# Redesigning a minibinder against 3-phospho-D-glycerate guanylyltransferase

The target was 3-phospho-D-glycerate guanylyltransferase from Alphaproteobacteria.

Target sequence: MSVVAIIPVRSLIDGKTRLAPVLDGAERYKFSARLLAHTLRTTAALAVNTMVVSRCLEAREMAHASGAHNLFEVTRGGLNPALNRASKVARARGAARILVLPADLPFVCLDDLHTLIWHAGRAGAAIAPDQLRDGTNALCIPAGHSFRFRFGVGSFFRHQREAEKVGLDMAVVCRPSLAFDVDWPNDFSQLKALEERNRGTHFTAGLQNTT

Starting binder, the first template: MNYPEGFFDFVDELEEYAEEQGLDYDSVKDKKVRKALIAKAKKKGLDRNEMLMAFSSIFDNDTGDLMMLFYDEEN

Here is the predicted structure of the unmutated complex.
């Protein structure tokens, strides 16, 4: 059973604007690049083919350097049309399933992605919500399915509604590593505090210097 | 998060409309486009916050830069 990981990246340069109160443009770029690199390493460890979907040259270069494929987003219709196309491309290249995994999850890990994929195989599909159970942080569905991606505000509900419309059973997978995404200043502050205590991670290193 | 009845039906409808019209992230910088979208949301009875959530979901789900354009247009 082949799975293709699809990593949508809007921009490393202009992304994470909600973090502008705490990170300048160069800092947001560095932070976003570190998150993408971690996501690419994690999908590489999962031993699946990885496809980065982006208009961002820098993101596509990182994908190429890591051995991942990239798919240029040919339209400016947004994330969801780009993912709908990427799913069909993956199917045409022989994928049975896709794993949509945005590059916002500092704690994403191999074991929890295995868990998500396993639940998708048993139920038909699987979704991992954010901490508020309002958005979608990971999604695993059959490749090239009629299921239409509905990322955005309320996507946790929209994706379940979409699954129901197309007759696709969808398991909800709640793992802390999949629920924590960094989108707002408070998320960044939480991550920085955790990294300071644990000395383990490098996502916030050298950012938001307070000395 | 609580959403009003029919909100997601409108968002689905709006996304289909945007695809049919070829509207994208840059299109909503055009005042005529924003006025048409606001009129469509008002016809469905959405209040200001509801229509801003819907437009953000489709056109600006990770930046927030466009929400102020829709806010100013409404005012």
């Amino acid at each position: 059973m082949s799975v293709v990981a699809i990593i949508p990246v809007r921009s490393l340069i202009d992304g994470k604007t909600r973090l502008a109160p705490v990170l300048d443009g160069a800092e947001r770029y560095k932070f976003s690049a570190r998150l993408l690199a971690h996501t690419l390493r994690t999908t590489a460890a999962l031993a699946v083919n990885t496809m980065v979907v982006s208009r961002c040259l820098e993101a596509r270069e990182m994908a190429h350097a890591s051995g991942a494929h990239n798919l240029f987003e040919v339209t400016r219709g947004g994330l969801n049309p780009a993912l709908n196309r990427a799913s069909k491309v993956a199917r045409a290249r022989g994928a049975a399933r896709i794993l949509v995994l945005p590059a916002d999850l500092p704690f994403v890990c191999l074991d929890d992605l295995h868990t998500l994929i396993w639940h998708a195989g048993r139920a038909g599909a699987a979704i991992a919500p954010d901490q508020l159970r309002d958005g979608t942080n990971a999604l695993c569905i059959p490749a090239g399915h009629s299921f239409r991606f509905r990322f955005g505000v309320g996507s946790f509900f929209r994706h379940q509604r979409e699954a129901e419309k197309v007759g696709l059973d969808m398991a909800v997978v709640c793992r802390p590593s999949l629920a924590f995404d960094v989108d707002w200043p408070n998320d960044f502050s939480q991550l920085k505090a955790l990294e300071e205590r644990n000395r383990g991670t490098h996502f916030t290193a050298g950012l938001q210097n307070t000395t | 998060m609580n959403y009003p009845e029919g909100f997601f039906d409108f968002v689905d409808e709006l996304e289909e409309y945007a695809e049919e019209q070829g509207l994208d992230y840059d299109s909503v910088k055009d005042k005529k486009v924003r006025k048409a979208l606001i009129a469509k949301a008002k016809k469905k009875g959405l209040d200001r916050n509801e229509m801003l959530m819907a437009f953000s979901s489709i056109f600006d789900n990770d930046t927030g830069d466009l929400m102020m354009l829709f806010y100013d247009e409404e005012n």

All structures and binding outcomes here were computed, not measured.

## 1. F8L

Binder F8, in helix 1, rested against target G154, F157 and R158. When F8L was put into the binder, predicted affinity rose sharply. L8 kept the F157 and R158 contacts and hydrogen-bonded through its backbone to target R161, while binder F7 and V11 reached target V153. The smaller side chain probably let the helix settle better. This mutant became the template.

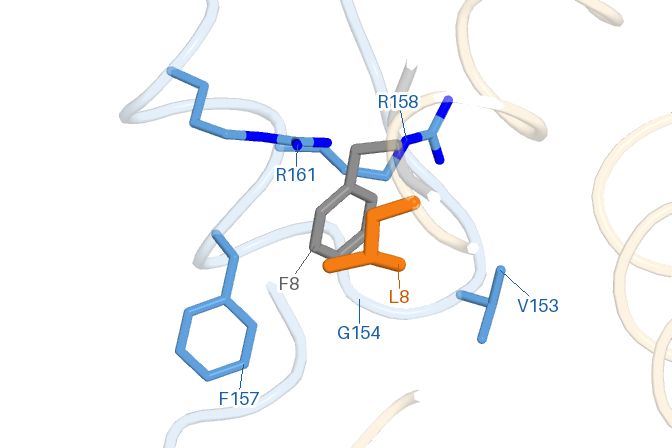
F8L near target F157, R158 and R161, with the old side chain gray, the new one orange and target residues blue. Throughout, dashed lines are the polar contacts of just the one model drawn; a bond that most other predictions lack is treated as absent in the text.

## 2. D9T

Binder D9, in helix 1, formed a salt bridge with target R161. With D9T, predicted binding was essentially unaffected. T9 only grazed R161, so the bridge seemed dispensable, perhaps because binder D12 also paired with that arginine. The swap was not kept.

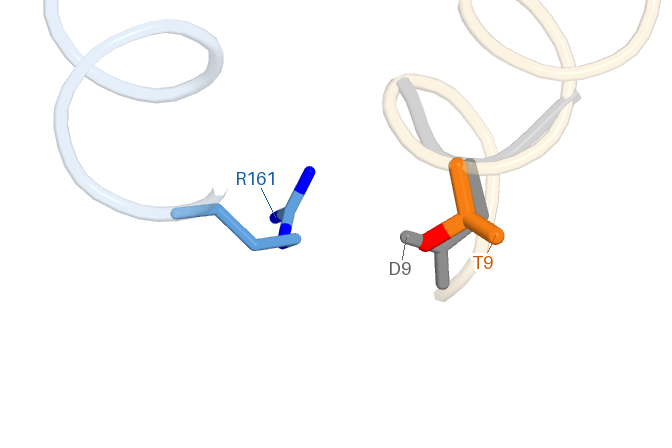
D9T beside target R161.

## 3. L8F+L23Y+A41L

Binder L8 touched target F157, R158 and R161, loop residue L23 grazed target G77, and A41 in helix 2 made no stable contact. For this mutant, predicted affinity declined. F8 regained target G154, but binder F7 and V11 left target V153, and neither Y23 nor L41 engaged the target. Undoing F8L plausibly contributed, though the other swaps could have mattered too. The template stayed.

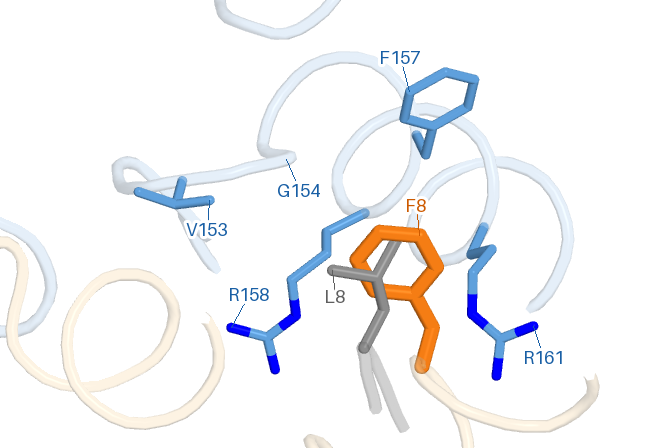
L8F near target V153, G154, F157 and R158.

## 4. E15L

Binder E15, in helix 1, hydrogen-bonded to target N80 and formed salt bridges with target R150 and R158. Following E15L, the modelled complex showed improved binding. L15 lay against N80 and R150, and binder D12 added packing against R158. Burying a charge costs it its surrounding water, so leucine may have suited this spot better despite the lost bridges. This mutant became the template.

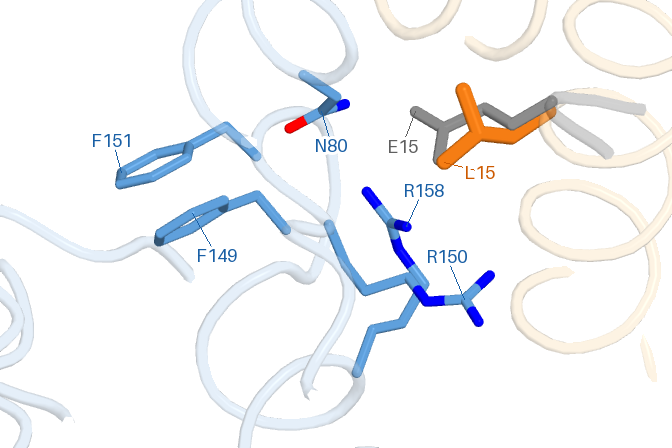
E15L among target N80, R150 and R158.

## 5. K31P

Binder K31, in helix 2, had no lasting contact with the target. Applied to this binder, K31P was predicted to be neutral. P31 made no stable contact either, and although proline often disrupts helices, this position apparently tolerated it. The template was retained.

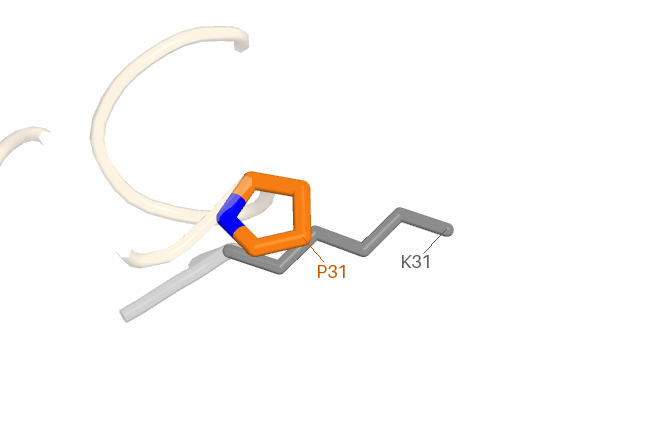
K31P, with no target residue close enough to draw.

## 6. P4K+F7L+I58V

Binder P4, in the opening loop, had no stable target contact; F7 in helix 1 touched target V153; and I58 in helix 3 grazed target G77 and G78. Of template and mutant, the better predicted binder was the mutant. K4 and L7 held no steady contacts, V58 still grazed the glycines, and binder L8 replaced F7 and V11 against target V153. That repacking may have helped, but no single swap could be credited. All three entered the template.

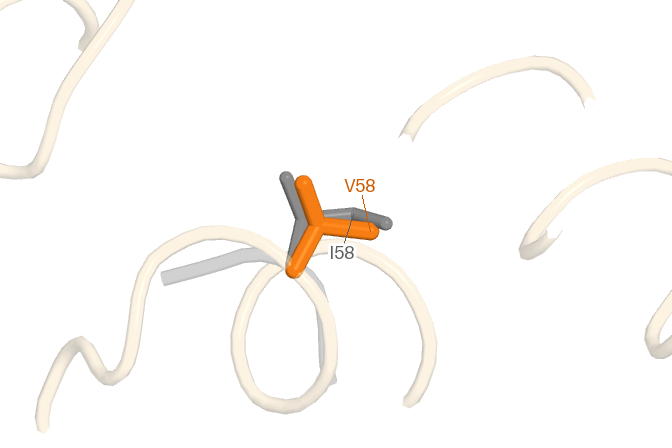
I58V, with no target residue close enough to draw.

## 7. V11Y

Binder V11, in helix 1, leaned on target R158. When V11Y was introduced, predicted affinity fell steeply. Y11 touched both V153 and R158 of the target, but binder S57 lost target G152 and V153, and binder D60 lost target R10. The large ring probably crowded neighbouring parts of the interface. V11 was retained.

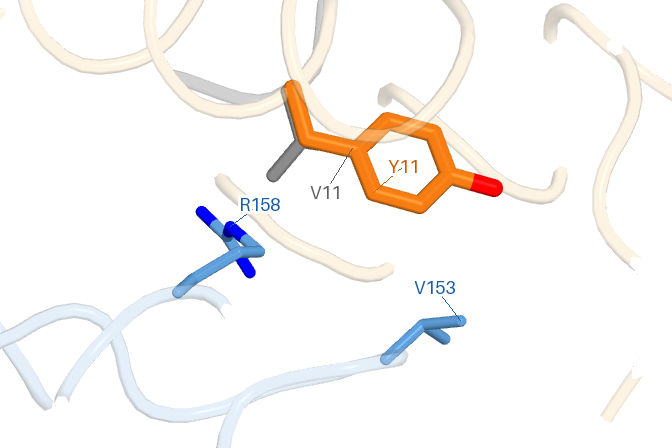
V11Y beside target V153 and R158.

## 8. L15E

Binder L15 sat against target N80 and R150. With L15E, predicted binding suffered greatly. E15 recovered its hydrogen bond to N80 and its salt bridges to target R150 and R158, while binder D12 lost its packing on R158. This reversal supported the inference that nonpolar packing was worth more here than charge pairing. L15 stayed.

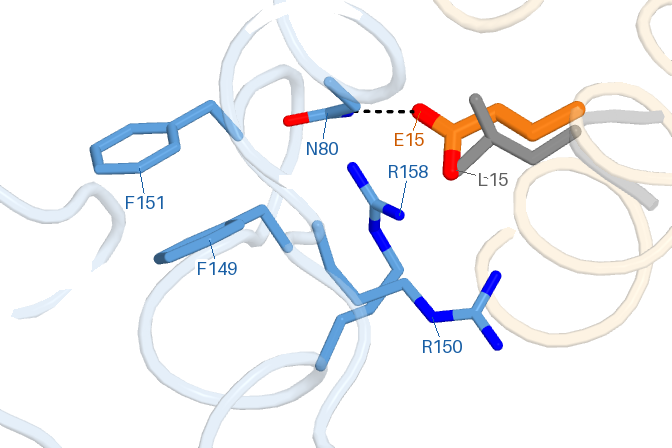
L15E among target N80, R150 and R158.

## 9. E19W+D24Q+D26Q

Binder E19, in helix 1, paired with target R148; in the following loop, D24 touched target R76 and D26 formed a salt bridge with it. For this mutant, computed affinity declined. W19 lay against target P81 and R148, Q24 still touched R76, and Q26 disengaged. Binder E16 switched from target K165 to R148. Removing three acids facing arginines probably weakened electrostatic attraction. None of the swaps was kept.

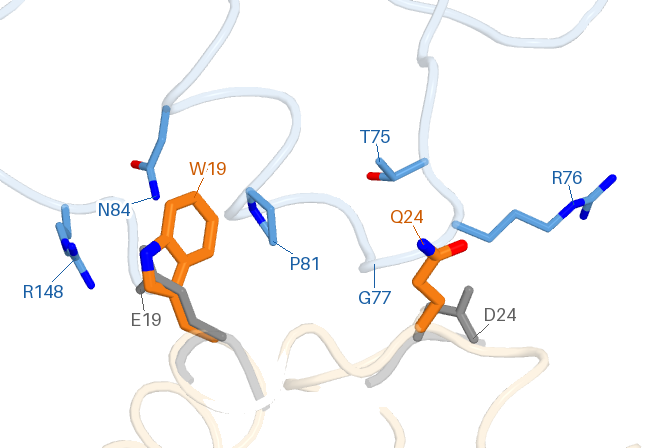
E19W and D24Q near target R76, P81 and R148.

## 10. E19D

Binder E19 formed a salt bridge with target R148. Following E19D, the modelled complex showed essentially unchanged binding. D19 preserved the bridge, suggesting that the flexible arginine could accommodate a shorter acid. The template kept E19.

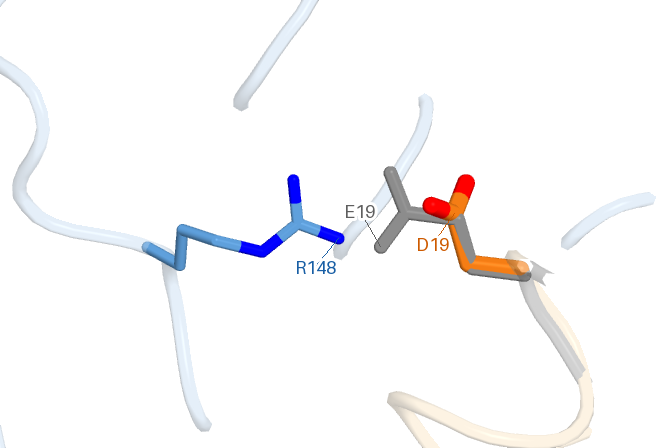
E19D beside target R148.

## 11. Y25E

Binder loop residue Y25 rested on target R76, and their backbones shared a hydrogen bond. Y25E was predicted to be neutral for binding. E25 kept both interactions and added a salt bridge to R76, while binder E16 lost target K165. The backbone bond, which needs no ring, may explain the tolerance. The template was unchanged.

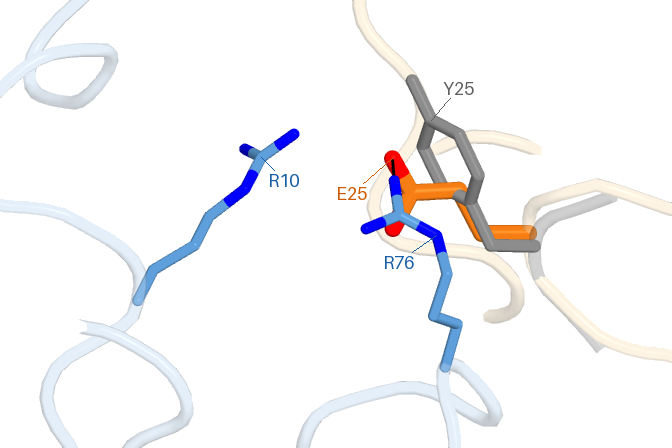
Y25E near target R10 and R76.

## 12. L8Y+E16Y+Y25E

Binder L8 touched target V153, F157, R158 and R161; E16 in helix 1 paired with target R150 and K165; and Y25 held target R76. Of the two designs, the template was the better predicted binder, and it stayed. Y8 hydrogen-bonded to target D134, which binder M1 and Y3 released. Y16 made no stable contact, and E25 bridged target R10 and R76. Since Y25E alone had been neutral, bulk at position 8 or lost charge at 16 was the likelier cause.

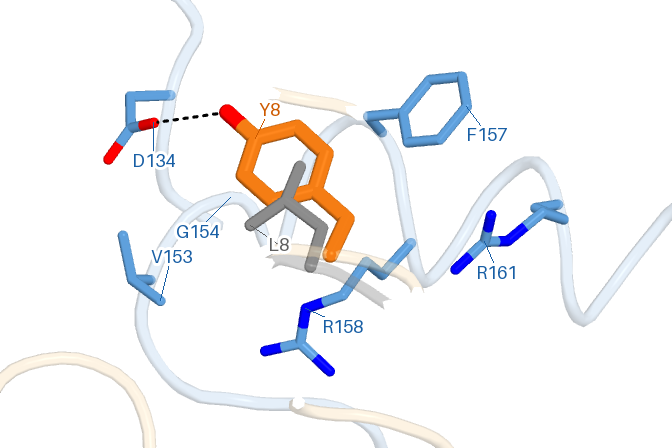
L8Y near target D134, V153, F157 and R158.

## 13. L15H

Binder L15 was in contact with target N80 and R150. When L15H was put into the binder, predicted affinity dropped sharply. H15 hydrogen-bonded to N80 but left R150, and binder L8 lost target F157 and R161. Like glutamate, polar histidine seemed a poor substitute for leucine's nonpolar surface. The swap was discarded.

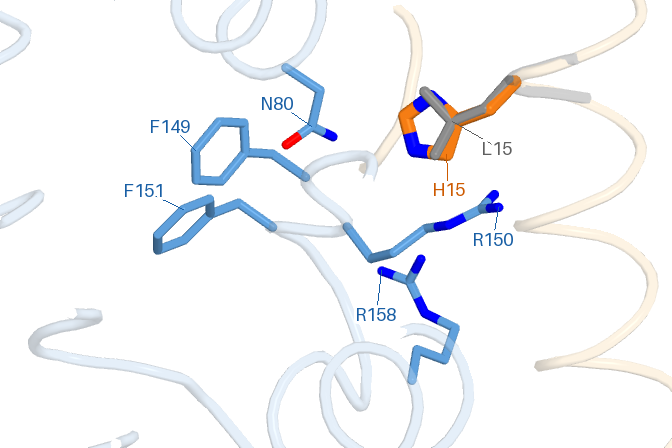
L15H among target N80, R150 and R158.

## 14. L7V

Binder L7, in helix 1, had no persistent target contact. With L7V, predicted binding suffered. V7 had none either, and binder D60 lost its backbone hydrogen bond to target R10. Local contacts did not explain the result, though valine's weaker preference for helices might have contributed. L7 remained.

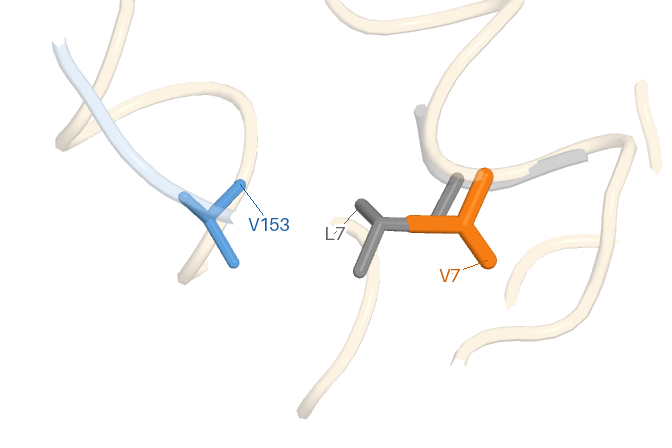
L7V near target V153.

## 15. E19S+D24T+D60M

Binder E19 paired with target R148, and D24 touched target R76. Binder loop residue D60 lay on target G78 and hydrogen-bonded to target R10 and the L79 backbone. For this mutant, predicted affinity declined. S19 only brushed R148, T24 touched target R76 and G77, and M60 rested on L79 without either hydrogen bond. Lost polar interactions were a plausible cause, though the swaps were not separated. The template stayed.

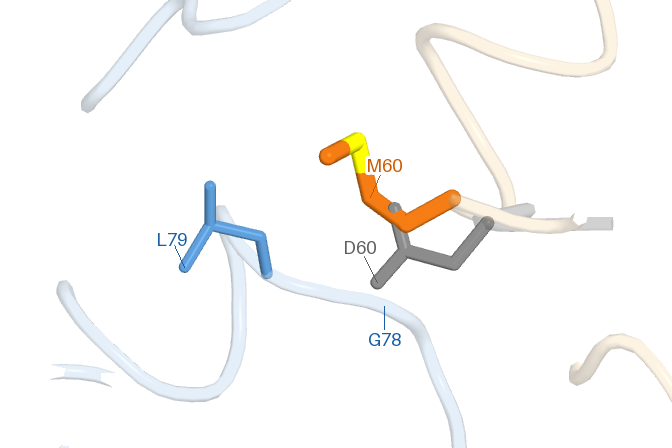
D60M beside target G78 and L79.

## 16. Y3I+E16Y+S57M

Binder Y3, in the opening loop, hydrogen-bonded to target D134 and touched target V153 and G154. Binder E16 paired with target R150 and K165, while S57 in helix 3 touched target G152 and hydrogen-bonded to the V153 backbone. Following these swaps, predicted binding was severely impaired. The mutant could not be placed reliably on the target, so no new contacts could explain the loss. It was set aside.

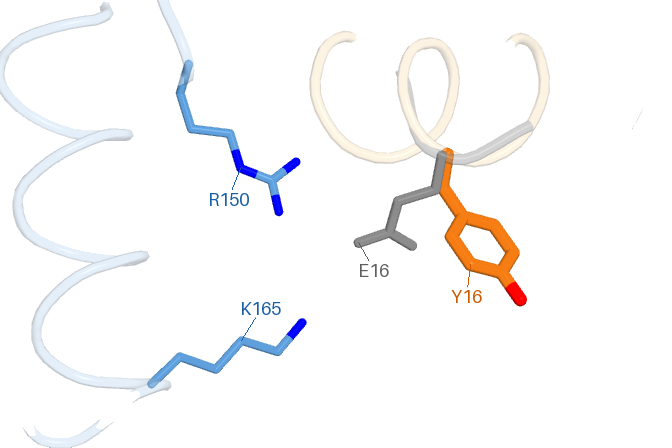
E16Y near target R150 and K165, with the mutant laid onto the template's pose.

## 17. L8F+L15E+L66E

Binder L8 touched target V153, F157, R158 and R161; L15 touched target N80 and R150; and L66 in helix 4 had no stable contact. Together, these swaps were predicted to be strongly detrimental to binding. F8 traded V153 for target G154, E15 regained its polar contacts, and E66 stayed unengaged. L15E alone had caused a large predicted loss and could have accounted for this one. The template was retained.

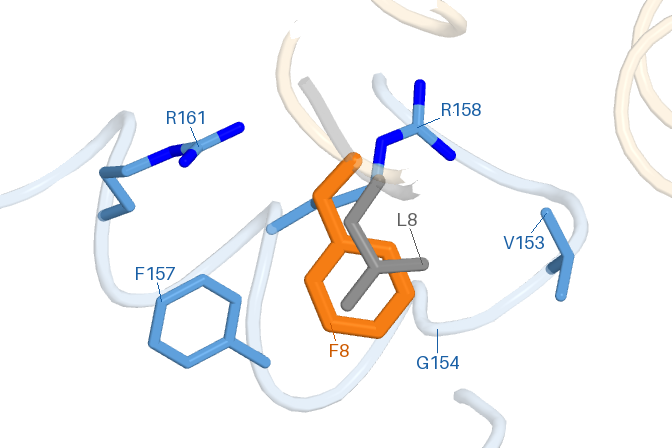
L8F near target V153, G154, F157 and R158.

## 18. E16N+E19D+S57T

Binder E16 paired with target R150 and K165, E19 paired with target R148, and S57 contacted target G152 and V153. Between template and mutant, the better predicted binder was the template. N16 made only a hydrogen bond to R150, D19 kept its bridge, and T57 touched G152 but lost the bond to the V153 backbone. Because E19D alone had been neutral, the cost probably lay at position 16, 57 or both. None of the swaps was kept.

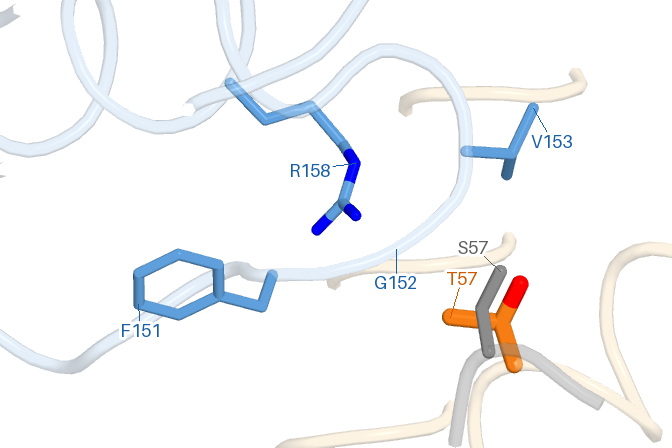
S57T near target F151, G152, V153 and R158.

## The final design

The best design was mutant 6, which carried P4K+F7L+F8L+E15L+I58V relative to the start and was predicted to bind far better.

Final sequence: MNYKEGLLDFVDELLEYAEEQGLDYDSVKDKKVRKALIAKAKKKGLDRNEMLMAFSSVFDNDTGDLMMLFYDEEN

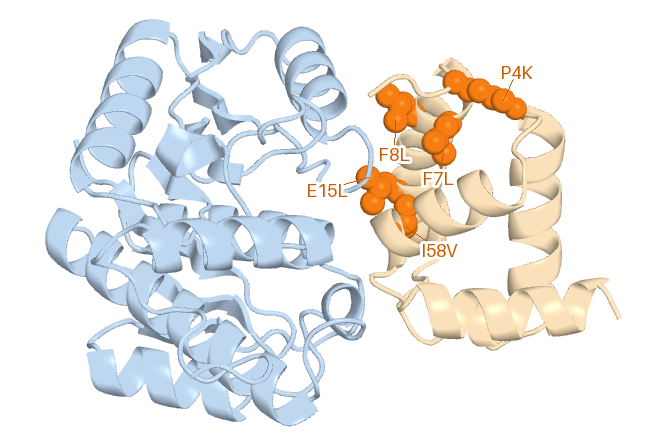
The final complex, with the target pale blue, the binder pale orange and side chains that differ from the start as orange spheres.

## What the predictions favored

Although the target site was rich in arginine, the predictions favored leucine at two binder positions in helix 1: position 8, against target V153, F157 and R158, and position 15, against target N80 and R150. Arginine has a hydrocarbon stem as well as a charged tip, which may explain why nonpolar partners suited it. Valine was preferred to tyrosine at binder position 11, and leucine to valine at 7.

Around this core, the favored design kept acids: binder D12 faced target R150, R158 and R161, E16 faced target R150 and K165, E19 faced target R148, and D26 faced target R76. It also kept hydrogen bonds from binder Y3, S57, D60 and the backbone of Y25. Support for these residues was less direct, since D12 was never swapped and most others changed only in combination. Binder positions 9, 19, 25 and 31 each tolerated a single swap.

The predictions argued most clearly against polar residues at binder position 15 and aromatic rings at 8 or 11, and more tentatively against removing several peripheral acids at once. An added salt bridge did not by itself mean better predicted binding.